User: The target is a putative pre-16S rRNA nuclease from Spiroplasma: MAKYIGLDLGSKTVGIATSEGYFSNPKETIRFQEYNFLEAVNKLDIFLKKEGFEKIAIGYPKNMNGSTGERVEMVEEFIKIMLEQNLVIEEQIERVDERLTTRMAKQIMISADLSRKKQKENKDQLAAKLILETYLNSIK
The starting minibinder is: HESLFEIPAKFLKKYMGGEDYSLEEMERLYEEFLRRYEREGPKSEEARQLKILFKVYFSMFLEDYRKNQ

Computed backbone of the complex, before any changes:
Amino acid sequence: MAKYIGLDLGSKTVGIATSEGYFSNPKETIRFQEYNFLEAVNKLDIFLKKEGFEKIAIGYPKNMNGSTGERVEMVEEFIKIMLEQNLVIEEQIERVDERLTTRMAKQIMISADLSRKKQKENKDQLAAKLILETYLNSIK
Amino acid sequence: HESLFEIPAKFLKKYMGGEDYSLEEMERLYEEFLRRYEREGPKSEEARQLKILFKVYFSMFLEDYRKNQ
Repeated sequence: MAKYIGLDLGSKTVGIATSEGYFSNPKETIRFQEYNFLEAVNKLDIFLKKEGFEKIAIGYPKNMNGSTGERVEMVEEFIKIMLEQNLVIEEQIERVDERLTTRMAKQIMISADLSRKKQKENKDQLAAKLILETYLNSIK
Repeated sequence: HESLFEIPAKFLKKYMGGEDYSLEEMERLYEEFLRRYEREGPKSEEARQLKILFKVYFSMFLEDYRKNQ
């Protein structure tokens, strides 16, 4: 089975999930100086060379109205650096729309009566896994 | 529908909300969700996304459960 990688880019972290069989497993979070995406890509390169991959699914955090903003601009900068540093080719990058799944995750956590702190912890654990599973579901 | 949504919410309340549970109980919740999804659920994008989300939560639970053996 091909190896797929899920990425959740933040301003100072990259969350990573990998596929193993029919479900992704979390790996580790890459941490970097805020907005230093070259540092982030260099650290990601080490991981990618070790693990191998066929495709990368990266979260693409559009605004709820479908427009793009600062968060999408960060993701496009990160992708540009990956391409320039030859970590990937364009055909290996898949942008995953997070809008509906983000809203639904929030709804479920509220229905479960999780505190705001627990909601934040849950979202941090979920993001890369959910991005990857959304992509994997889309290609079946 | 609300009952299909309520199964993952009940699961998460037990898993992360501090309620008591057994592995068997949590497996039954996921299995019940899948049975109902197959009967009622896959007609909307929301239902499809709910299934994906619950699959992720169930996998996280199993991983955590095995680590704590």
Where do they meet?

Advisor: Binder helix 1 lies against the target from Gln107 to Leu114. Helix 3 covers a largely nonpolar helical surface including Met104, Ile108, Leu126 and Leu130, bordered by Asn122, Lys129 and Glu133. Tyr22, Phe23 and residues numbered 100 or above are the target's; all others named here are the binder's. Every structure and outcome here is computed, with no binding measurements behind it.

User: How would Glu46Tyr, Ile52Gln and Leu53Met change engagement with the target?

Advisor: They are predicted to weaken it, so the starting design remains the current lead. Gln52 adds hydrogen bonds to Thr134 and Asn137, but Tyr46 loses Leu100 and Met53 trades Ile108 for Thr101. The polar gains may not repay the lost nonpolar contact.

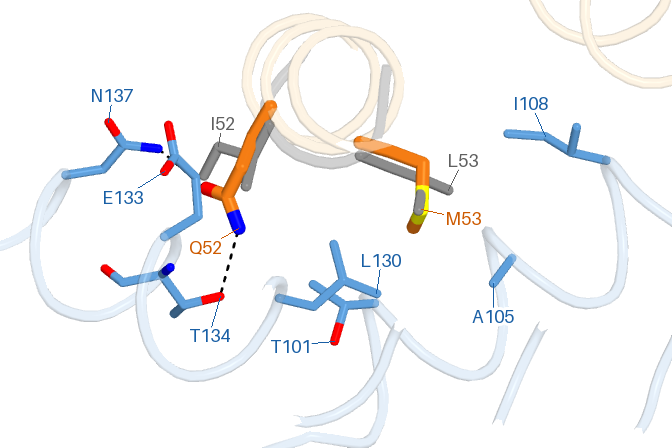
Leu53Met and Ile52Gln, old side chains gray and new ones orange, with target residues including Ile108, Thr134 and Asn137 in blue. These views use one predicted model apiece and draw its polar contacts as dashes; a bond that most other predictions lack is treated as absent in the text.

User: I'm worried Glu45Val and Met60Leu might wreck binding. Should I be?

Advisor: Binding is predicted to worsen. Val45 only grazes Leu100, and Leu60 keeps Gln125 but loses Leu126 and Lys129. Methionine's longer reach may suit that spot.

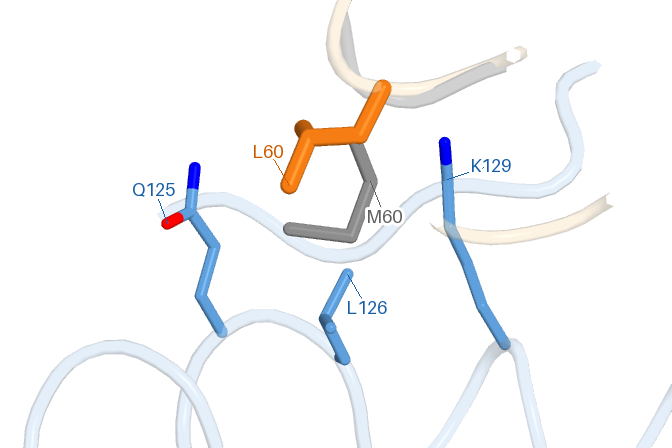
Met60Leu beside target Gln125, Leu126 and Lys129.

User: Are Phe5Lys, Lys13Asp and Met16Val bad news for binding?

Advisor: Yes, very bad news in the prediction. The binder cannot be placed reliably, so new contacts are unknown. Plausibly, lysine suits Ile108 less than Phe5 does, aspartate repels Lys13's salt-bridge partner Asp113, and valine lacks Met16's reach to Leu114 and Asn122.

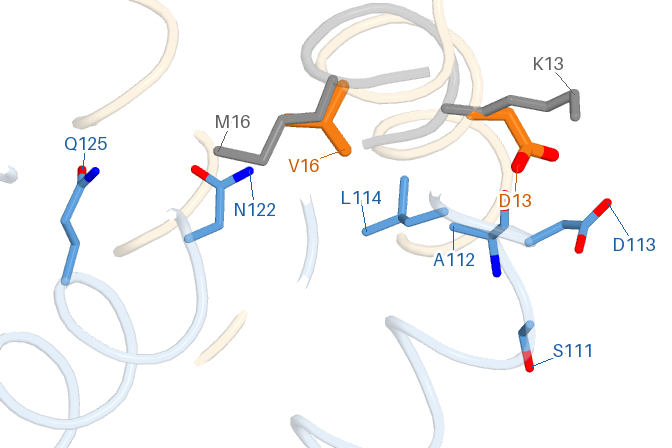
Met16Val and Lys13Asp near target Asp113, Leu114 and Asn122.

User: Is the Ala9Leu, Leu12Val and Ser59Asn variant a downgrade from the current lead?

Advisor: No, it is a predicted lateral move, and is not kept. Val12 holds Ile108 but loses Met109, Ala112 and Leu114, and Asn59 leaves target Phe23. The larger Leu9 picks up Ala112, perhaps compensating.

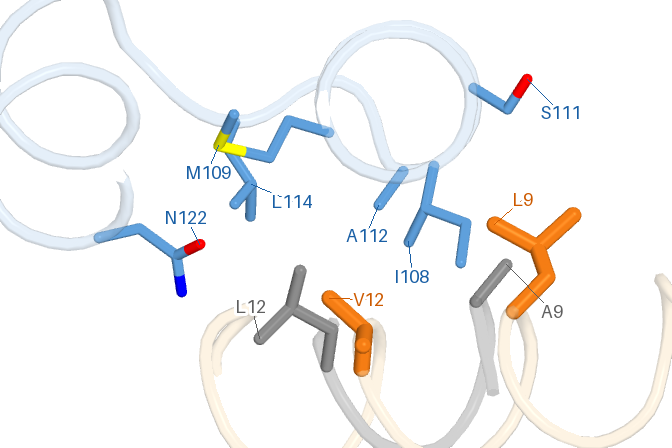
Leu12Val and Ala9Leu near target Ile108, Met109, Ala112 and Leu114.

User: What would Glu46Asp and Glu63Lys do to engagement?

Advisor: They are expected to weaken it. The shorter Asp46 keeps Met104 but no longer reaches Leu100, while reversing the charge at 63 removes the salt bridge to Lys129.

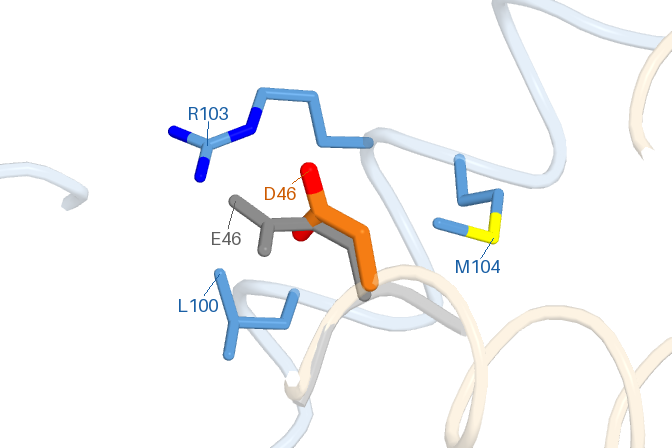
Glu46Asp beside target Leu100, Arg103 and Met104.

User: Should I worry about Gln49Ala with Tyr57Leu?

Advisor: No, modelled binding stays about the same, and the current lead stands. Ala49 keeps Leu100 but gives up Thr101 and Met104. Leu57 loses tyrosine's hydrogen bond to Asn122 yet still meets Leu126, suggesting that bond is dispensable in this combination.

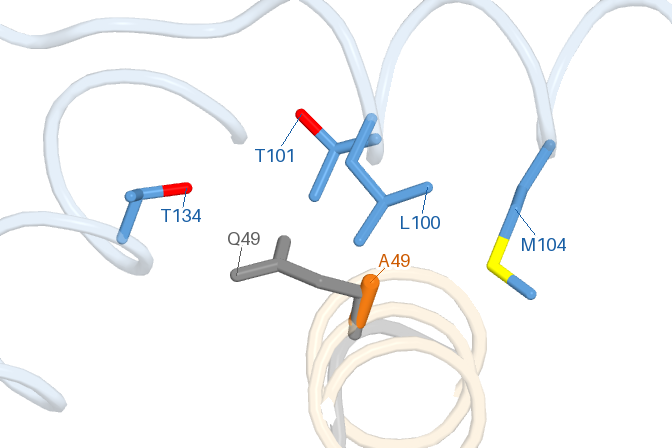
Gln49Ala beside target Leu100, Thr101 and Met104.

User: Do Leu50Tyr, Leu53Phe and Tyr57Met spell bad news?

Advisor: Yes, predicted binding falls. Tyr50 retains Met104 and Ile108, Phe53 exchanges Met104 for Met109, and Met57 lets go of Asn122 and Leu126. The added rings may shift the helix, or the loss at 57 may matter more.

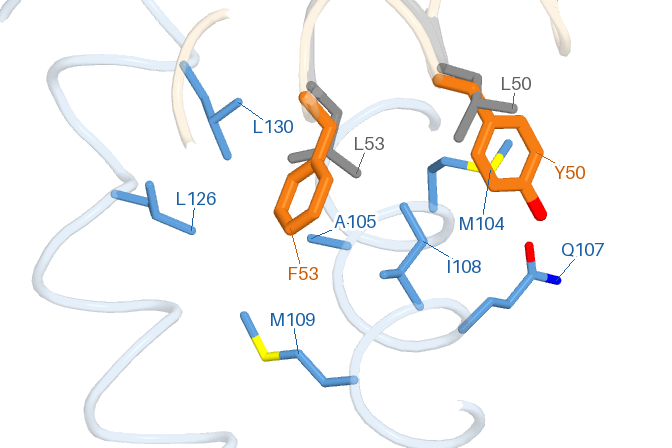
Leu53Phe and Leu50Tyr near target Met104, Ile108 and Met109.

User: Would Lys13Ser, Met16Trp and Leu50Ala count as a downgrade?

Advisor: No, the computed result is about level, so they are not adopted. Ser13 loses the Asp113 salt bridge, and Ala50 leaves Ile108 and only brushes Met104. The broad Trp16 ring adds Leu126, which may offset those losses.

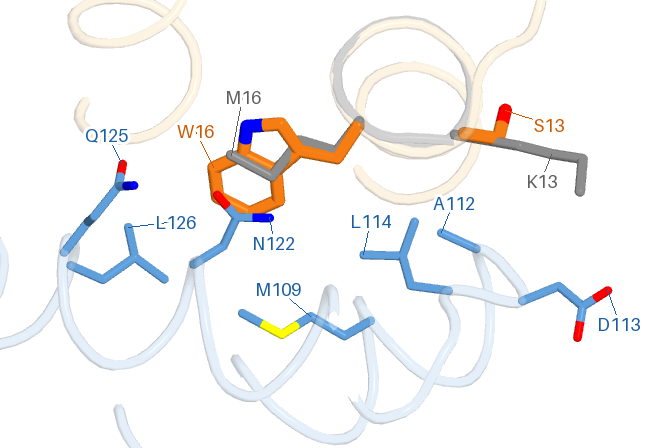
Met16Trp and Lys13Ser near target Asp113, Leu114, Asn122 and Leu126.

User: How would Phe5Ile, Leu12Glu and Glu45Asp affect engagement?

Advisor: They are predicted to weaken it greatly, leaving no trustworthy bound arrangement. Leu12 normally nestles among Ile108, Met109, Ala112 and Leu114, where a charge is probably costly. The replacements facing Ile108 at position 5 and Leu100 at 45 could contribute.

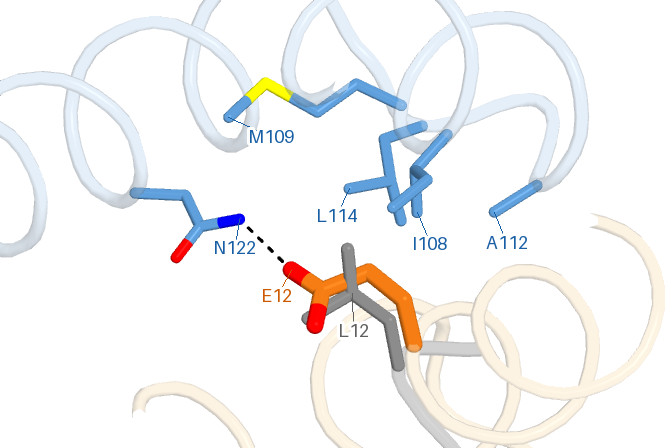
Leu12Glu among target Ile108, Met109, Ala112 and Leu114.

User: Could Phe5Leu, Leu50Arg and Leu53Arg wreck binding?

Advisor: Yes, predicted binding is far worse, and the binder's placement is uncertain. Leu50 and Leu53 both cover Met104 and Ile108, so arginines would likely have to shed water against a greasy surface. Leu5 also removes the ring beside Ile108.

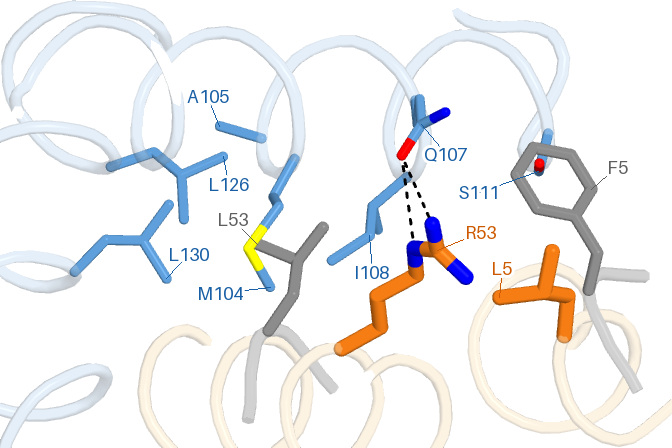
Leu53Arg and Phe5Leu near target Met104, Ile108 and Leu130.

User: Is combining Ile52Ala, Val56Ile and Glu63Lys bad news?

Advisor: Yes, binding is expected to decline. The small Ala52 loses Thr134 and scarcely reaches Glu133 and Asn137, Ile56 loses Leu126, and the bridge from 63 to Lys129 disappears. A new Glu46 salt bridge with Arg103 apparently cannot compensate.

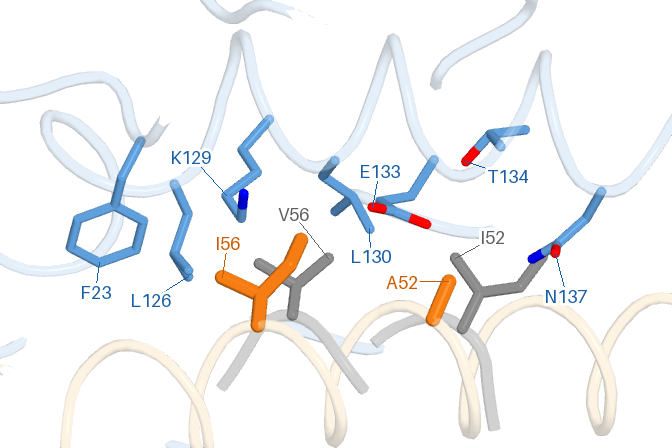
Val56Ile and Ile52Ala near target Leu126, Glu133, Thr134 and Asn137.

User: Should the Gly17Pro, Tyr57Lys and Glu63Pro variant be considered a downgrade?

Advisor: Yes, a large predicted one, with no dependable complex to inspect. Proline could strain the loop at 17, near Leu114, and disturb helix 3 while removing the Lys129 bridge. Lys57 puts a charge where tyrosine meets Leu126.

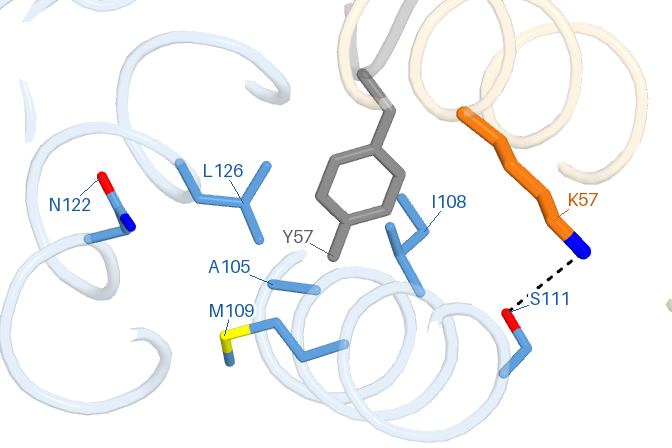
Tyr57Lys near target Ile108, Asn122 and Leu126.

User: How would Glu46Ala with Tyr57Lys change engagement?

Advisor: Modelled engagement weakens sharply, again without a credible placement. Ala46 shortens a side chain touching Leu100 and Met104. A second steep drop, now without added prolines, casts suspicion on Lys57, though it never appears alone.

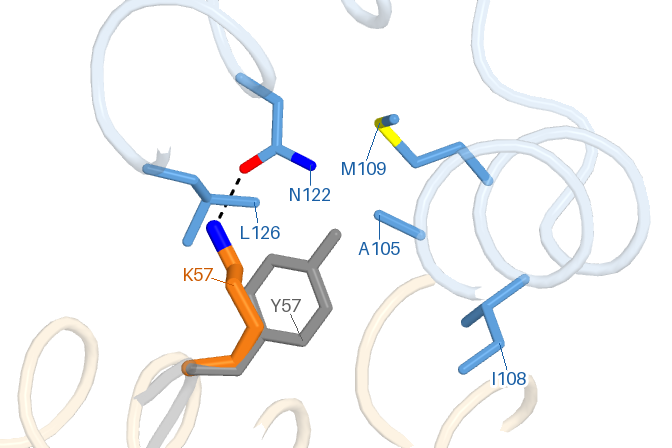
Tyr57Lys beside target Met109, Asn122 and Leu126.

User: I'm uneasy about Pro8Val and Gln49Ala. Should I be?

Advisor: No, they are predicted to enhance binding, and this variant becomes the current lead. Val8 rests against Ile108, which proline only skims, and may also steady helix 1. Ala49 keeps just Leu100, while Glu46 loses Met104 and Glu63 its Lys129 bridge. Ala49 also appears in an earlier level result, which hints at Val8 without isolating it.

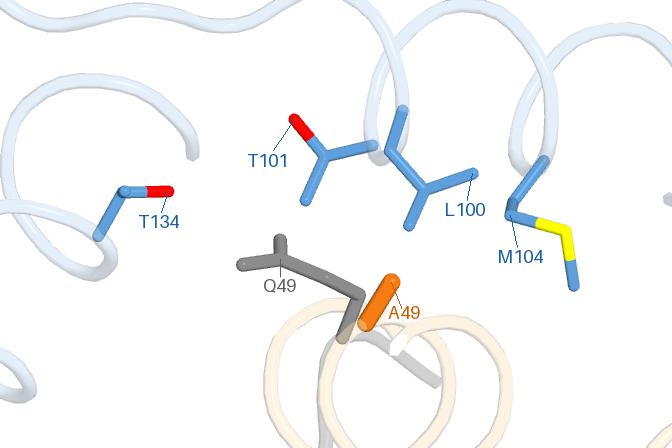
Gln49Ala near target Leu100, Thr101 and Met104.

User: Are Phe5Tyr and Tyr57Arg bad news for this new lead?

Advisor: Yes, computed binding is weaker. Tyr5 gains hydrogen bonds to Ser111 and the backbone of Gln107 and Ile108, but loses Met104. Arg57 preserves the Asn122 bond and Leu126 contact. Added polarity beside nonpolar residues may cost more than the new bonds return.

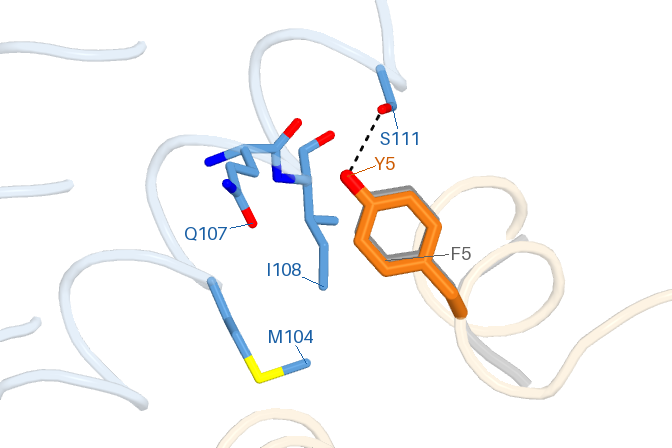
Phe5Tyr beside target Met104, Gln107, Ile108 and Ser111.

User: Is the Pro42Glu, Leu53Ile and Lys55Arg variant a step down?

Advisor: No, it is a predicted upgrade and becomes the current lead. Ile53 trades Leu126 and Leu130 for Thr101, keeping Met104, Ala105 and Ile108. Arg55 retains the Glu133 salt bridge, gains target Phe23 and a hydrogen bond to Tyr22's backbone, and avoids lysine's closeness to the like-charged Lys140. Glu42, in a loop, makes no lasting contact. Their contributions cannot be separated.

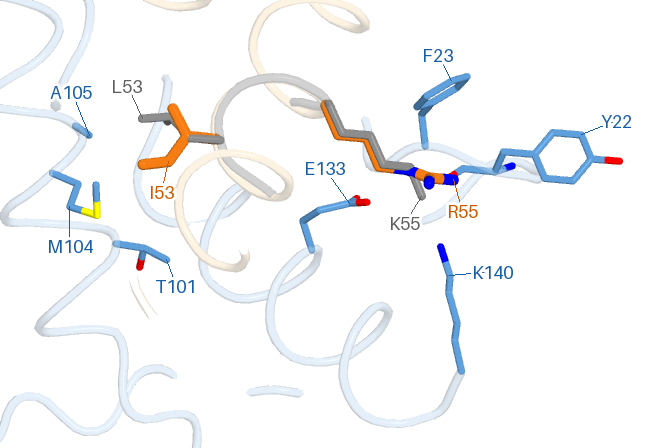
Leu53Ile and Lys55Arg near target Tyr22, Phe23, Thr101, Met104 and Glu133.

User: How would engagement respond to Leu50Glu, Ile52Val and Tyr57Gly?

Advisor: It is predicted to weaken greatly. Glu50 loses Ile108, Val52 loses Thr101, and Gly57 has no side chain for Asn122 or Leu126. Leu12 also slips from Met109, Ala112 and Leu114, suggesting that the disruption spreads to helix 1.

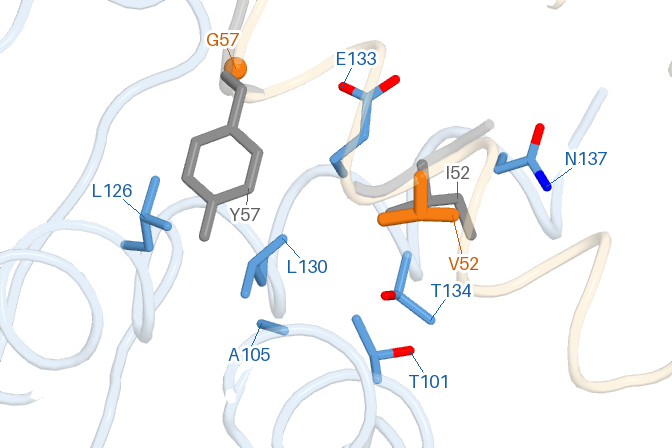
Ile52Val and Tyr57Gly near target Thr101, Leu126 and Glu133.

User: Should I fear for binding with Phe5Glu, Ile53Leu and Arg55Glu?

Advisor: Yes, it is expected to worsen. Glu5 keeps only Ile108, and Leu53 swaps Thr101 for Leu130. Glu55 loses target Tyr22 and Phe23 and sits near the negative Glu133, probably turning attraction into repulsion.

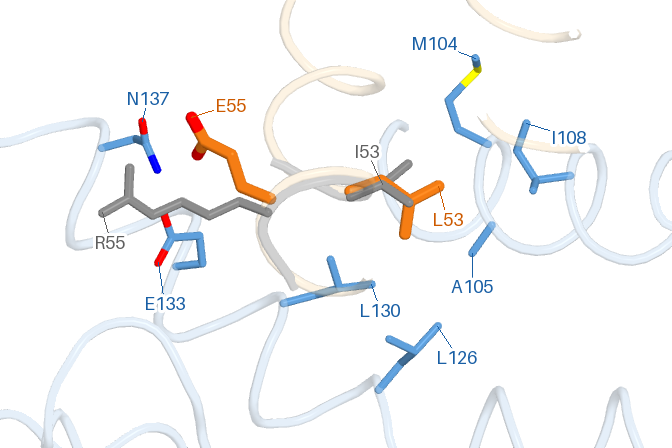
Ile53Leu and Arg55Glu near target Met104, Leu130 and Glu133.

User: Which design comes out best overall?

Advisor: The one carrying Pro8Val, Pro42Glu, Gln49Ala, Leu53Ile and Lys55Arg, predicted to bind far better than the start: HESLFEIVAKFLKKYMGGEDYSLEEMERLYEEFLRRYEREGEKSEEARALKIIFRVYFSMFLEDYRKNQ

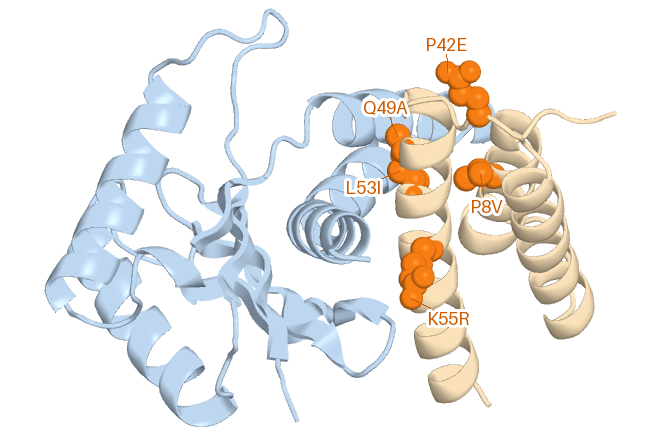
The final complex, with the target pale blue, the binder pale orange and side chains that differ from the start as orange spheres.

User: What does this target want from a binder?

Advisor: The predictions favor nonpolar coverage from Met104 to Leu114, supplied by Phe5, Val8, Leu12, Leu50 and Ile53. Alongside, they favor side chains with enough reach: Ile52 against Thr134 and Asn137, Val56 against Leu130, and Tyr57 and Met60 over Leu126. At the rim they favor a positive residue at 55, with arginine engaging Glu133 and the backbone of target Tyr22.

Because replacements come in groups, rules for single positions are inferences. Alanine fits at 49, smaller nonpolar residues at 12 or 50 are tolerated in some combinations, and the best design does without salt bridges to Asp113 and Lys129. The predictions disfavor variants with charge at 5, 12, 50, 53 or 57, an acid at 55, or glycine or proline within helix 3, and those that gain hydrogen bonds at the expense of nonpolar contact.